The target is a bacterial PemK family transcriptional regulator.

Target sequence: MAEVNRGEIWQFSFPTPNRRRPVLVLTRQEILGQLHSVTVAPITTTIRGIPSEVVIGTECGLKMASAANLDNLATVPKSGLRSFVGTVSTDVLAEIREALLFALGFDNV

Starting minibinder sequence: MKELSPEEDKEYRKKRQEEIIKIIRHLHYLFDEKEKKNMKKNAKEVFGKRGFSEEQIEEIKKILSQ

Computed backbone of the complex, before any changes:
């Protein structure tokens, strides 16, 4: 079984409807191996252009340009991560930090 | 755009507030010490106007101090 790492994109298996959707793993690397659940950002092809989104694309292994949404973070079972898609760059992770600050309301402080 | 009744709006806001605390608990490690200090300094202003209780704000500050 492949290890799950922070900054990886995985197809996650949702039970209803039974569909796979990409998610970005954000859980702290040092504790990922000890947890049964992970914190993820959902990834969708709907890009609204808001500051709480981070645009990522085929360079990360996705089929088309998509957005990771920091307004809709979820904690999901690690067992639902089915197939590895790719890994985001350090620059994308920095954008994730900024988008999260916006989503929490700290963009102007 | 779906309009919420006053009771539905109150429940949505309460659920969202709890979700925000959970997010901070799991992801505060992403922020450096300068950012966490700034967040604690401004937590009352940022979260107070969003209806977080003083107890919730103190919990957020405690998490950011870990």
């Amino acid at each position: 079984m492949a290890e799950v790492n922070r900054g990886e994109i995985w197809q996650f298996s949702f039970p209803t409807p039974n569909r796979r959707r990409p998610v970005l793993v954000l859980t702290r690397q040092e504790i990922l191996g000890q947890l049964h659940s992970v914190t993820v950002a959902p990834i969708t092809t709907t890009i609204r252009g808001i500051p709480s989104e981070v645009v990522i694309g085929t360079e990360c292994g996705l089929k088309m340009a998509s957005a990771a949404n920091l307004d809709n973070l979820a904690t999901v079972p690690k067992s639902g991560l089915r197939s590895f898609v790719g890994t985001v760059s350090t620059d994308v992770l920095a954008e994730i930090r900024e988008a999260l600050l916006f989503a929490l309301g700290f963009d102007n402080v | 755009m779906k309009e919420l009744s006053p009771e539905e709006d109150k429940e949505y806001r309460k659920k969202r507030q709890e979700e925000i605390i959970k997010i901070i608990r799991h992801l505060h490690y992403l922020f450096d010490e300068k950012e966490k200090k700034n967040m604690k300094k401004n937590a009352k202003e940022v979260f107070g106007k969003r209806g977080f209780s003083e107890e919730q704000i103190e919990e957020i500050k405690k998490i950011l101090s870990q």

All structures and binding effects described here are computed, and none is measured.

## Round 1

R16→E/E35→R likely makes the binder much looser than the starting design. No reliable bound structure emerges. Both mutations reverse a charge in a salt bridge, binder R16 with target D71 and binder E35 with target R97, so either could be responsible. The starting sequence remains the working design.

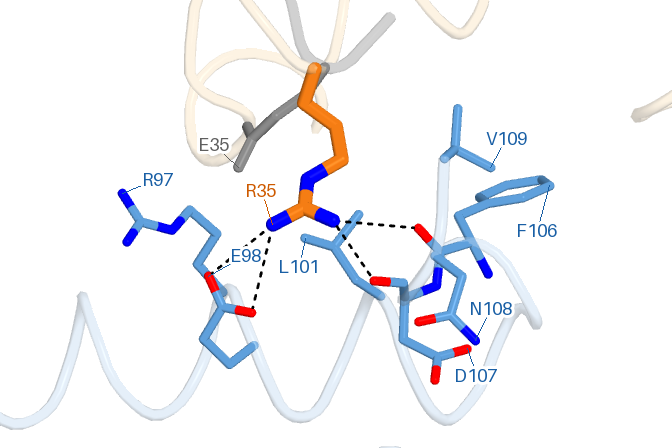
E35→R near target R97, E98 and L101, with the old side chain gray, the new one orange and target residues blue. Throughout, dashed lines are the polar contacts of just the one model drawn; the description keeps to bonds found in a majority of the models.

## Round 2

H26→Q/E35→I is predicted to give a better binder. In binder helix 1, Q26 keeps the histidine's hydrogen bond to target T39. In helix 2, I35 trades the salt bridge with target R97 for nonpolar contact with L101, and removes a negative charge from beside target E98, which may help. Both mutations are kept.

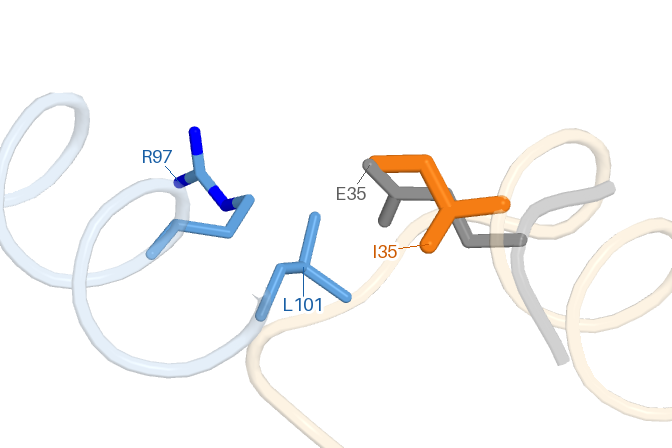
E35→I beside target R97 and L101.

## Round 3

I35→R/N42→E is a predicted improvement. Binder R35 still lies against target L101, and adds a salt bridge to E98 and both packing and a backbone hydrogen bond with V109. Arginine's aliphatic stem and charged tip plausibly suit this mixed surface. Binder E42 rests on target F106 and V109, where asparagine only grazed F106. Both are carried forward, although binder Y29 loses its packing with target R6, and binder F31 with target L104.

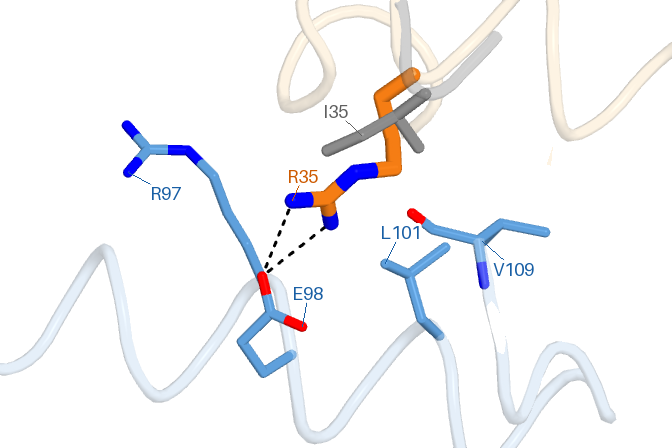
I35→R among target R97, E98, L101 and V109.

## Round 4

With K22→L/E42→V, modelled binding stays about level. Binder K22 only brushed target T75, and L22 finds no lasting partner. The shorter V42 keeps target F106 but no longer reaches V109. Neither mutation is adopted.

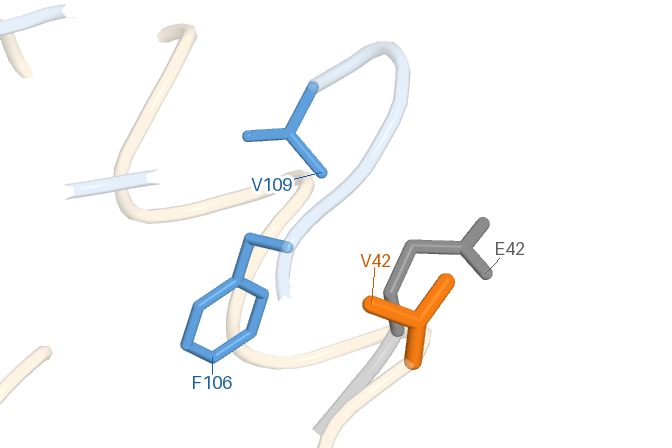
E42→V beside target F106 and V109.

## Round 5

L30→Y/R50→Q sharply reduces predicted affinity. Binder L30 hydrogen-bonded to target R97 through its backbone, whereas Y30 lies among target R6, I96, R97 and L100 and bonds to the backbone of L26. Q50 preserves arginine's hydrogen bond to the target L104 backbone. Elsewhere, binder I20 gains target L104 and binder E42 loses target F106. These contacts do not explain so large a drop. The working design stands.

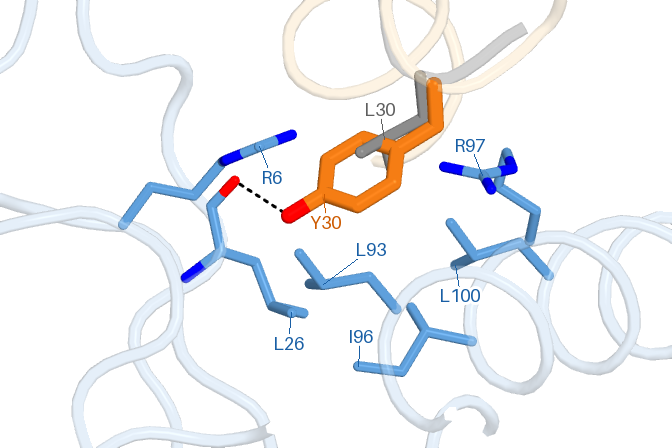
L30→Y among target R6, L26, I96, R97 and L100.

## Round 6

E19→Q/R35→E/F47→L is expected to hinder binding severely. Binder E35 recovers the salt bridge to target R97, but sits near the like-charged E98 and gives up L101 and V109, a plausible source of the loss. Q19 loses a marginal contact with target L73, while L47 still meets target F106. All are discarded.

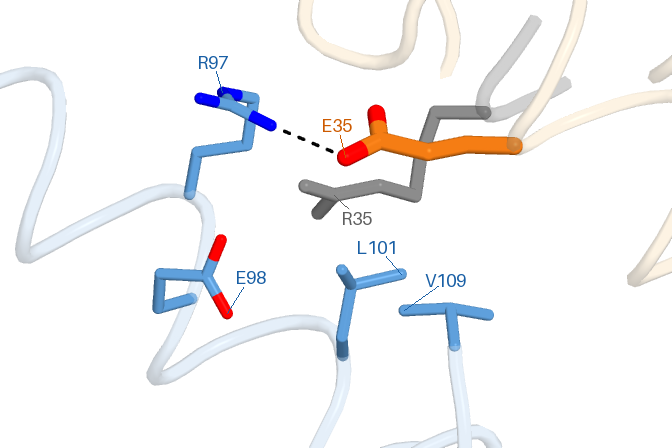
R35→E beside target R97, E98, L101 and V109.

## Round 7

L27→F/N38→H/V46→P likely leaves the binder far looser, and the complex cannot be modelled with confidence. Binder L27 sat among target L26, T39 and L100, where a ring may not fit. Binder N38 touched target V109, and V46 lay against target G105 and F106. Proline could also distort helix 2. The causes cannot be separated, and nothing is retained.

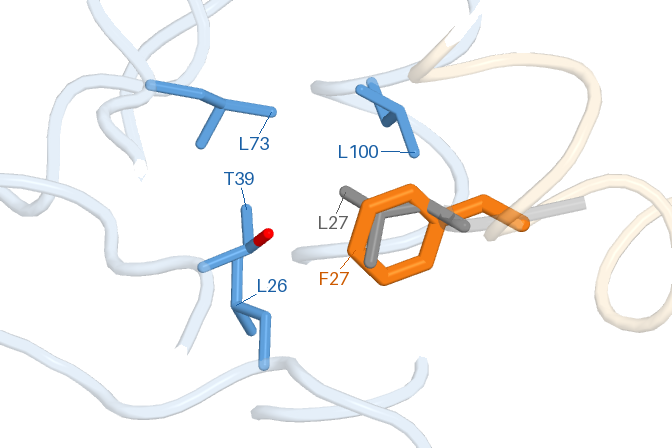
L27→F near target L26, T39, L73 and L100.

## Round 8

K22→L/L27→T/H28→S is predicted to yield a stronger binder. Binder L22 now rests against target T75. The smaller binder T27 keeps target L26 but releases T39 and L100, and S28 hydrogen-bonds to target R28, where histidine had no stable partner.

Further along helix 1, binder R16 gains a hydrogen bond to the target L73 backbone, and binder E19 bonds to both the side chain and backbone of target T75, while binder Y29 loses target T27. Smaller side chains may let the helix settle differently, since L22 made no such contact in round 4. This becomes the working design.

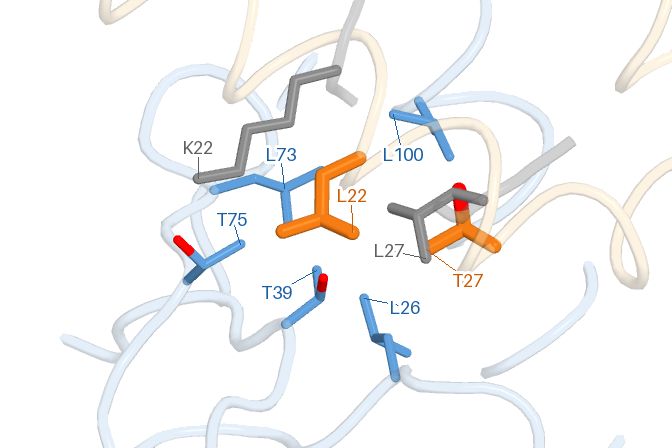
L27→T and K22→L near target L26, T39, L73, T75 and L100.

## Round 9

R25→H/Y29→W/R35→F is a major setback for computed binding. Binder H25 keeps its backbone hydrogen bond to target R28. W29 retains the tyrosine's contacts with target R6, L26 and R28 and adds L93, and binder T27 regains target L100. However, F35 lies against target R97 and L101 without arginine's links to E98 and V109, and binder R16 and E19 lose their new hydrogen bonds. The extra packing apparently cannot replace these polar contacts, and the variant is dropped.

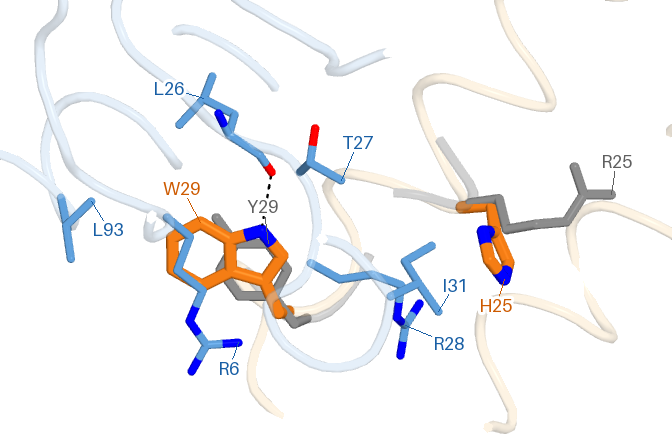
Y29→W and R25→H near target R6, L26, R28 and L93.

## Round 10

With R35→I/M39→F, predicted binding falls steeply. Binder I35 touches target R97 and L101 but forfeits E98 and V109. In helix 2, binder M39 lay against target L101, F106 and V109. F39 exchanges V109 for L104, which binder I24 loses. Either mutation could be costly, and neither is kept.

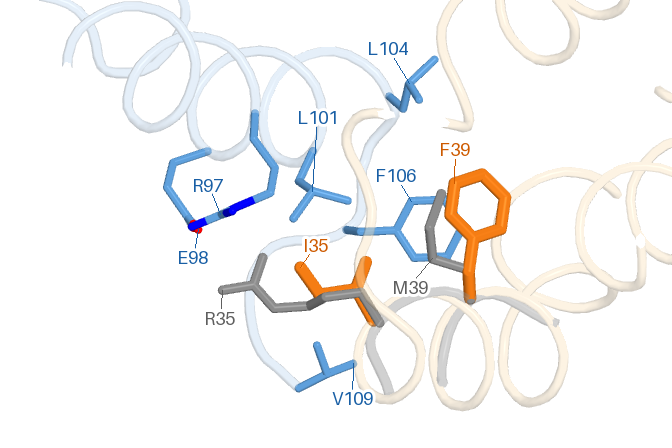
R35→I and M39→F among target R97, E98, L101, L104, F106 and V109.

## Round 11

L22→I/Q26→R/V46→R greatly lowers expected affinity, leaving no dependable bound model. Binder Q26 was closely fitted, hydrogen-bonding to target T27 and T39 and pairing its backbone with that of target R28. A longer, charged arginine may not reproduce that fit. The other mutations alter binder contacts with target T75 (position 22) and with G105 and F106 (position 46), so the cause is uncertain. The working design is unchanged.

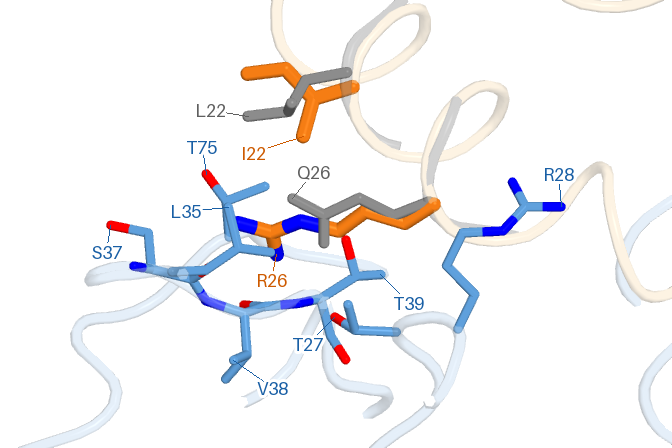
Q26→R and L22→I, overlaid on the earlier design's pose, near target T27, R28, T39 and T75.

## Round 12

R25→L/M39→F strongly hinders modelled binding. Binder L25 preserves the backbone hydrogen bond to target R28. As in round 10, F39 trades target V109 for L104, and binder I24 loses L104. The repetition, this time with binder R35 present, suggests that a rigid ring fits here less well than flexible methionine, although M39→F is never tested alone. Both are set aside.

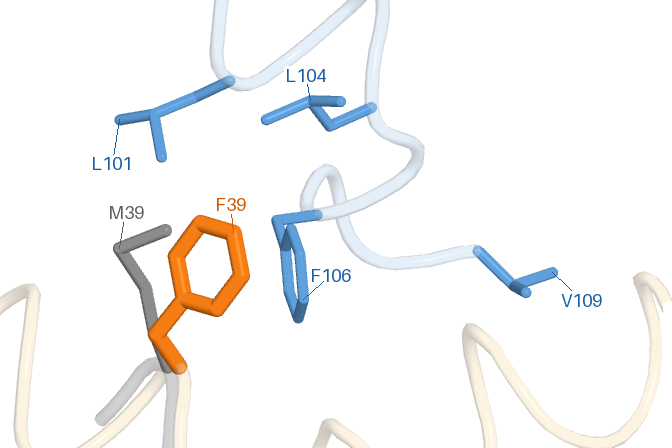
M39→F among target L101, L104, F106 and V109.

## Round 13

I23→M/F31→W/N38→S is predicted to make a much poorer binder, with no well-defined bound position. Binder I23 lay against target T39 and L73, and binder N38 against target V109. Binder F31, in the loop between the helices, covered target R97, L100 and L101, where tryptophan may be too bulky. None is adopted.

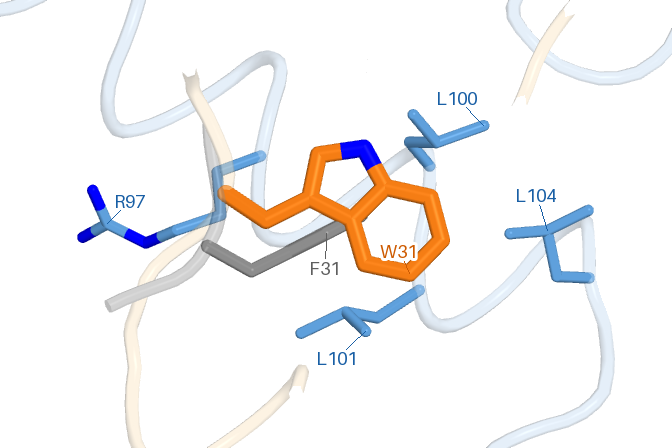
F31→W, overlaid on the earlier design's pose, near target R97, L100, L101 and L104.

## Round 14

F31→L/R50→M is a large predicted setback, again without a trustworthy complex. Leucine offers less surface than binder F31 to target R97, L100 and L101, and methionine's side chain cannot donate the hydrogen bond that binder R50 made to the target L104 backbone. Either loss could matter, and the working design is retained.

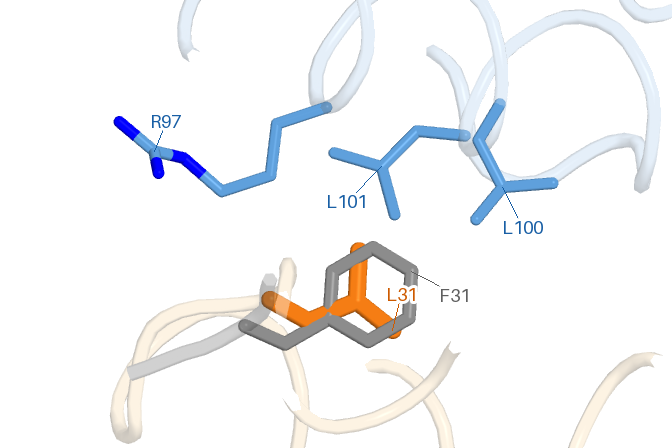
F31→L beside target R97, L100 and L101.

## Round 15

With E19→D/E42→D, computed binding goes down, though less drastically. Both binder residues keep their charge but shorten by one carbon. D42 still touches target F106, whereas D19 loses the hydrogen bonds and packing with target T75. Insufficient reach at position 19 is the likelier explanation. Both glutamates stay.

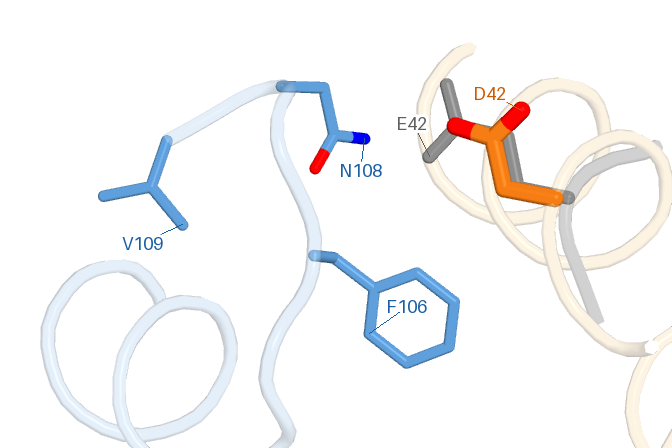
E42→D beside target F106, N108 and V109.

## Round 16

L22→E/F47→H markedly reduces predicted affinity, and no credible bound arrangement is found. Binder L22 rested on target T75 and binder F47 on target F106. Both replacements are more polar and probably suit these packing roles less well. Neither is kept.

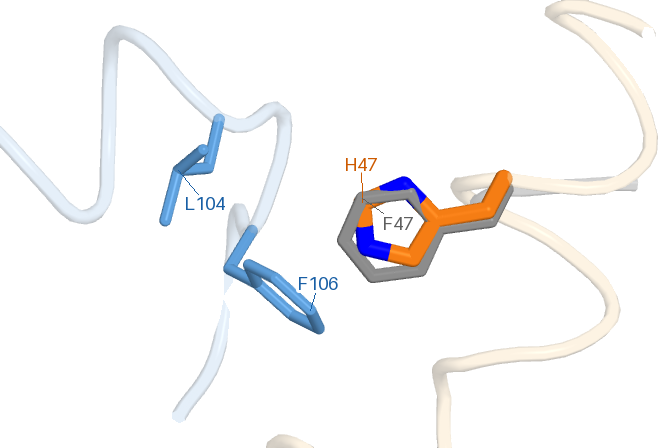
F47→H, overlaid on the earlier design's pose, beside target L104 and F106.

## Final design and target preferences

The best design is that of round 8, carrying K22→L/H26→Q/L27→T/H28→S/E35→R/N42→E relative to the start. It is predicted to bind far better than the starting design, with a confidently modelled interface.

Final sequence: MKELSPEEDKEYRKKRQEEIILIIRQTSYLFDEKRKKNMKKEAKEVFGKRGFSEEQIEEIKKILSQ

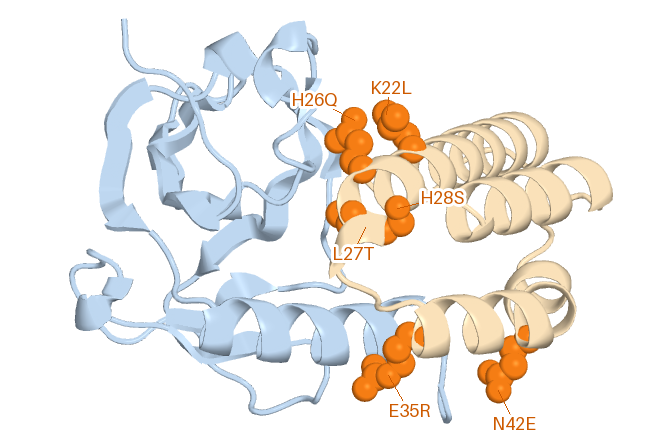
The final complex, with the target pale blue, the binder pale orange and side chains that differ from the start as orange spheres.

Along binder helix 1, the predictions favor well-placed hydrogen bonds: R16 to the target L73 backbone, a full-length glutamate at 19 to target T75, and Q26 to target T27 and T39. They also favor small polar residues at binder positions 27 and 28, facing target L26 and R28. Binder L22, I23, I24 and Y29 supply the packing around them.

Against the target's R97–L104 helix and the tail that follows, the predictions favor nonpolar contact from binder F31, M39, V46 and F47, with E42 also resting on target F106. Binder position 35 does best in designs with arginine, which reaches target E98, L101 and V109, while binder R50 bonds to the target L104 backbone.

The models argue against larger aromatic side chains at binder positions 27, 29, 30, 31 and 39, a shorter acid at 19, negative charge at 16 or 35, and proline or polar replacements at 46 and 47. Because every round combines mutations, these preferences are inferences from groups of changes.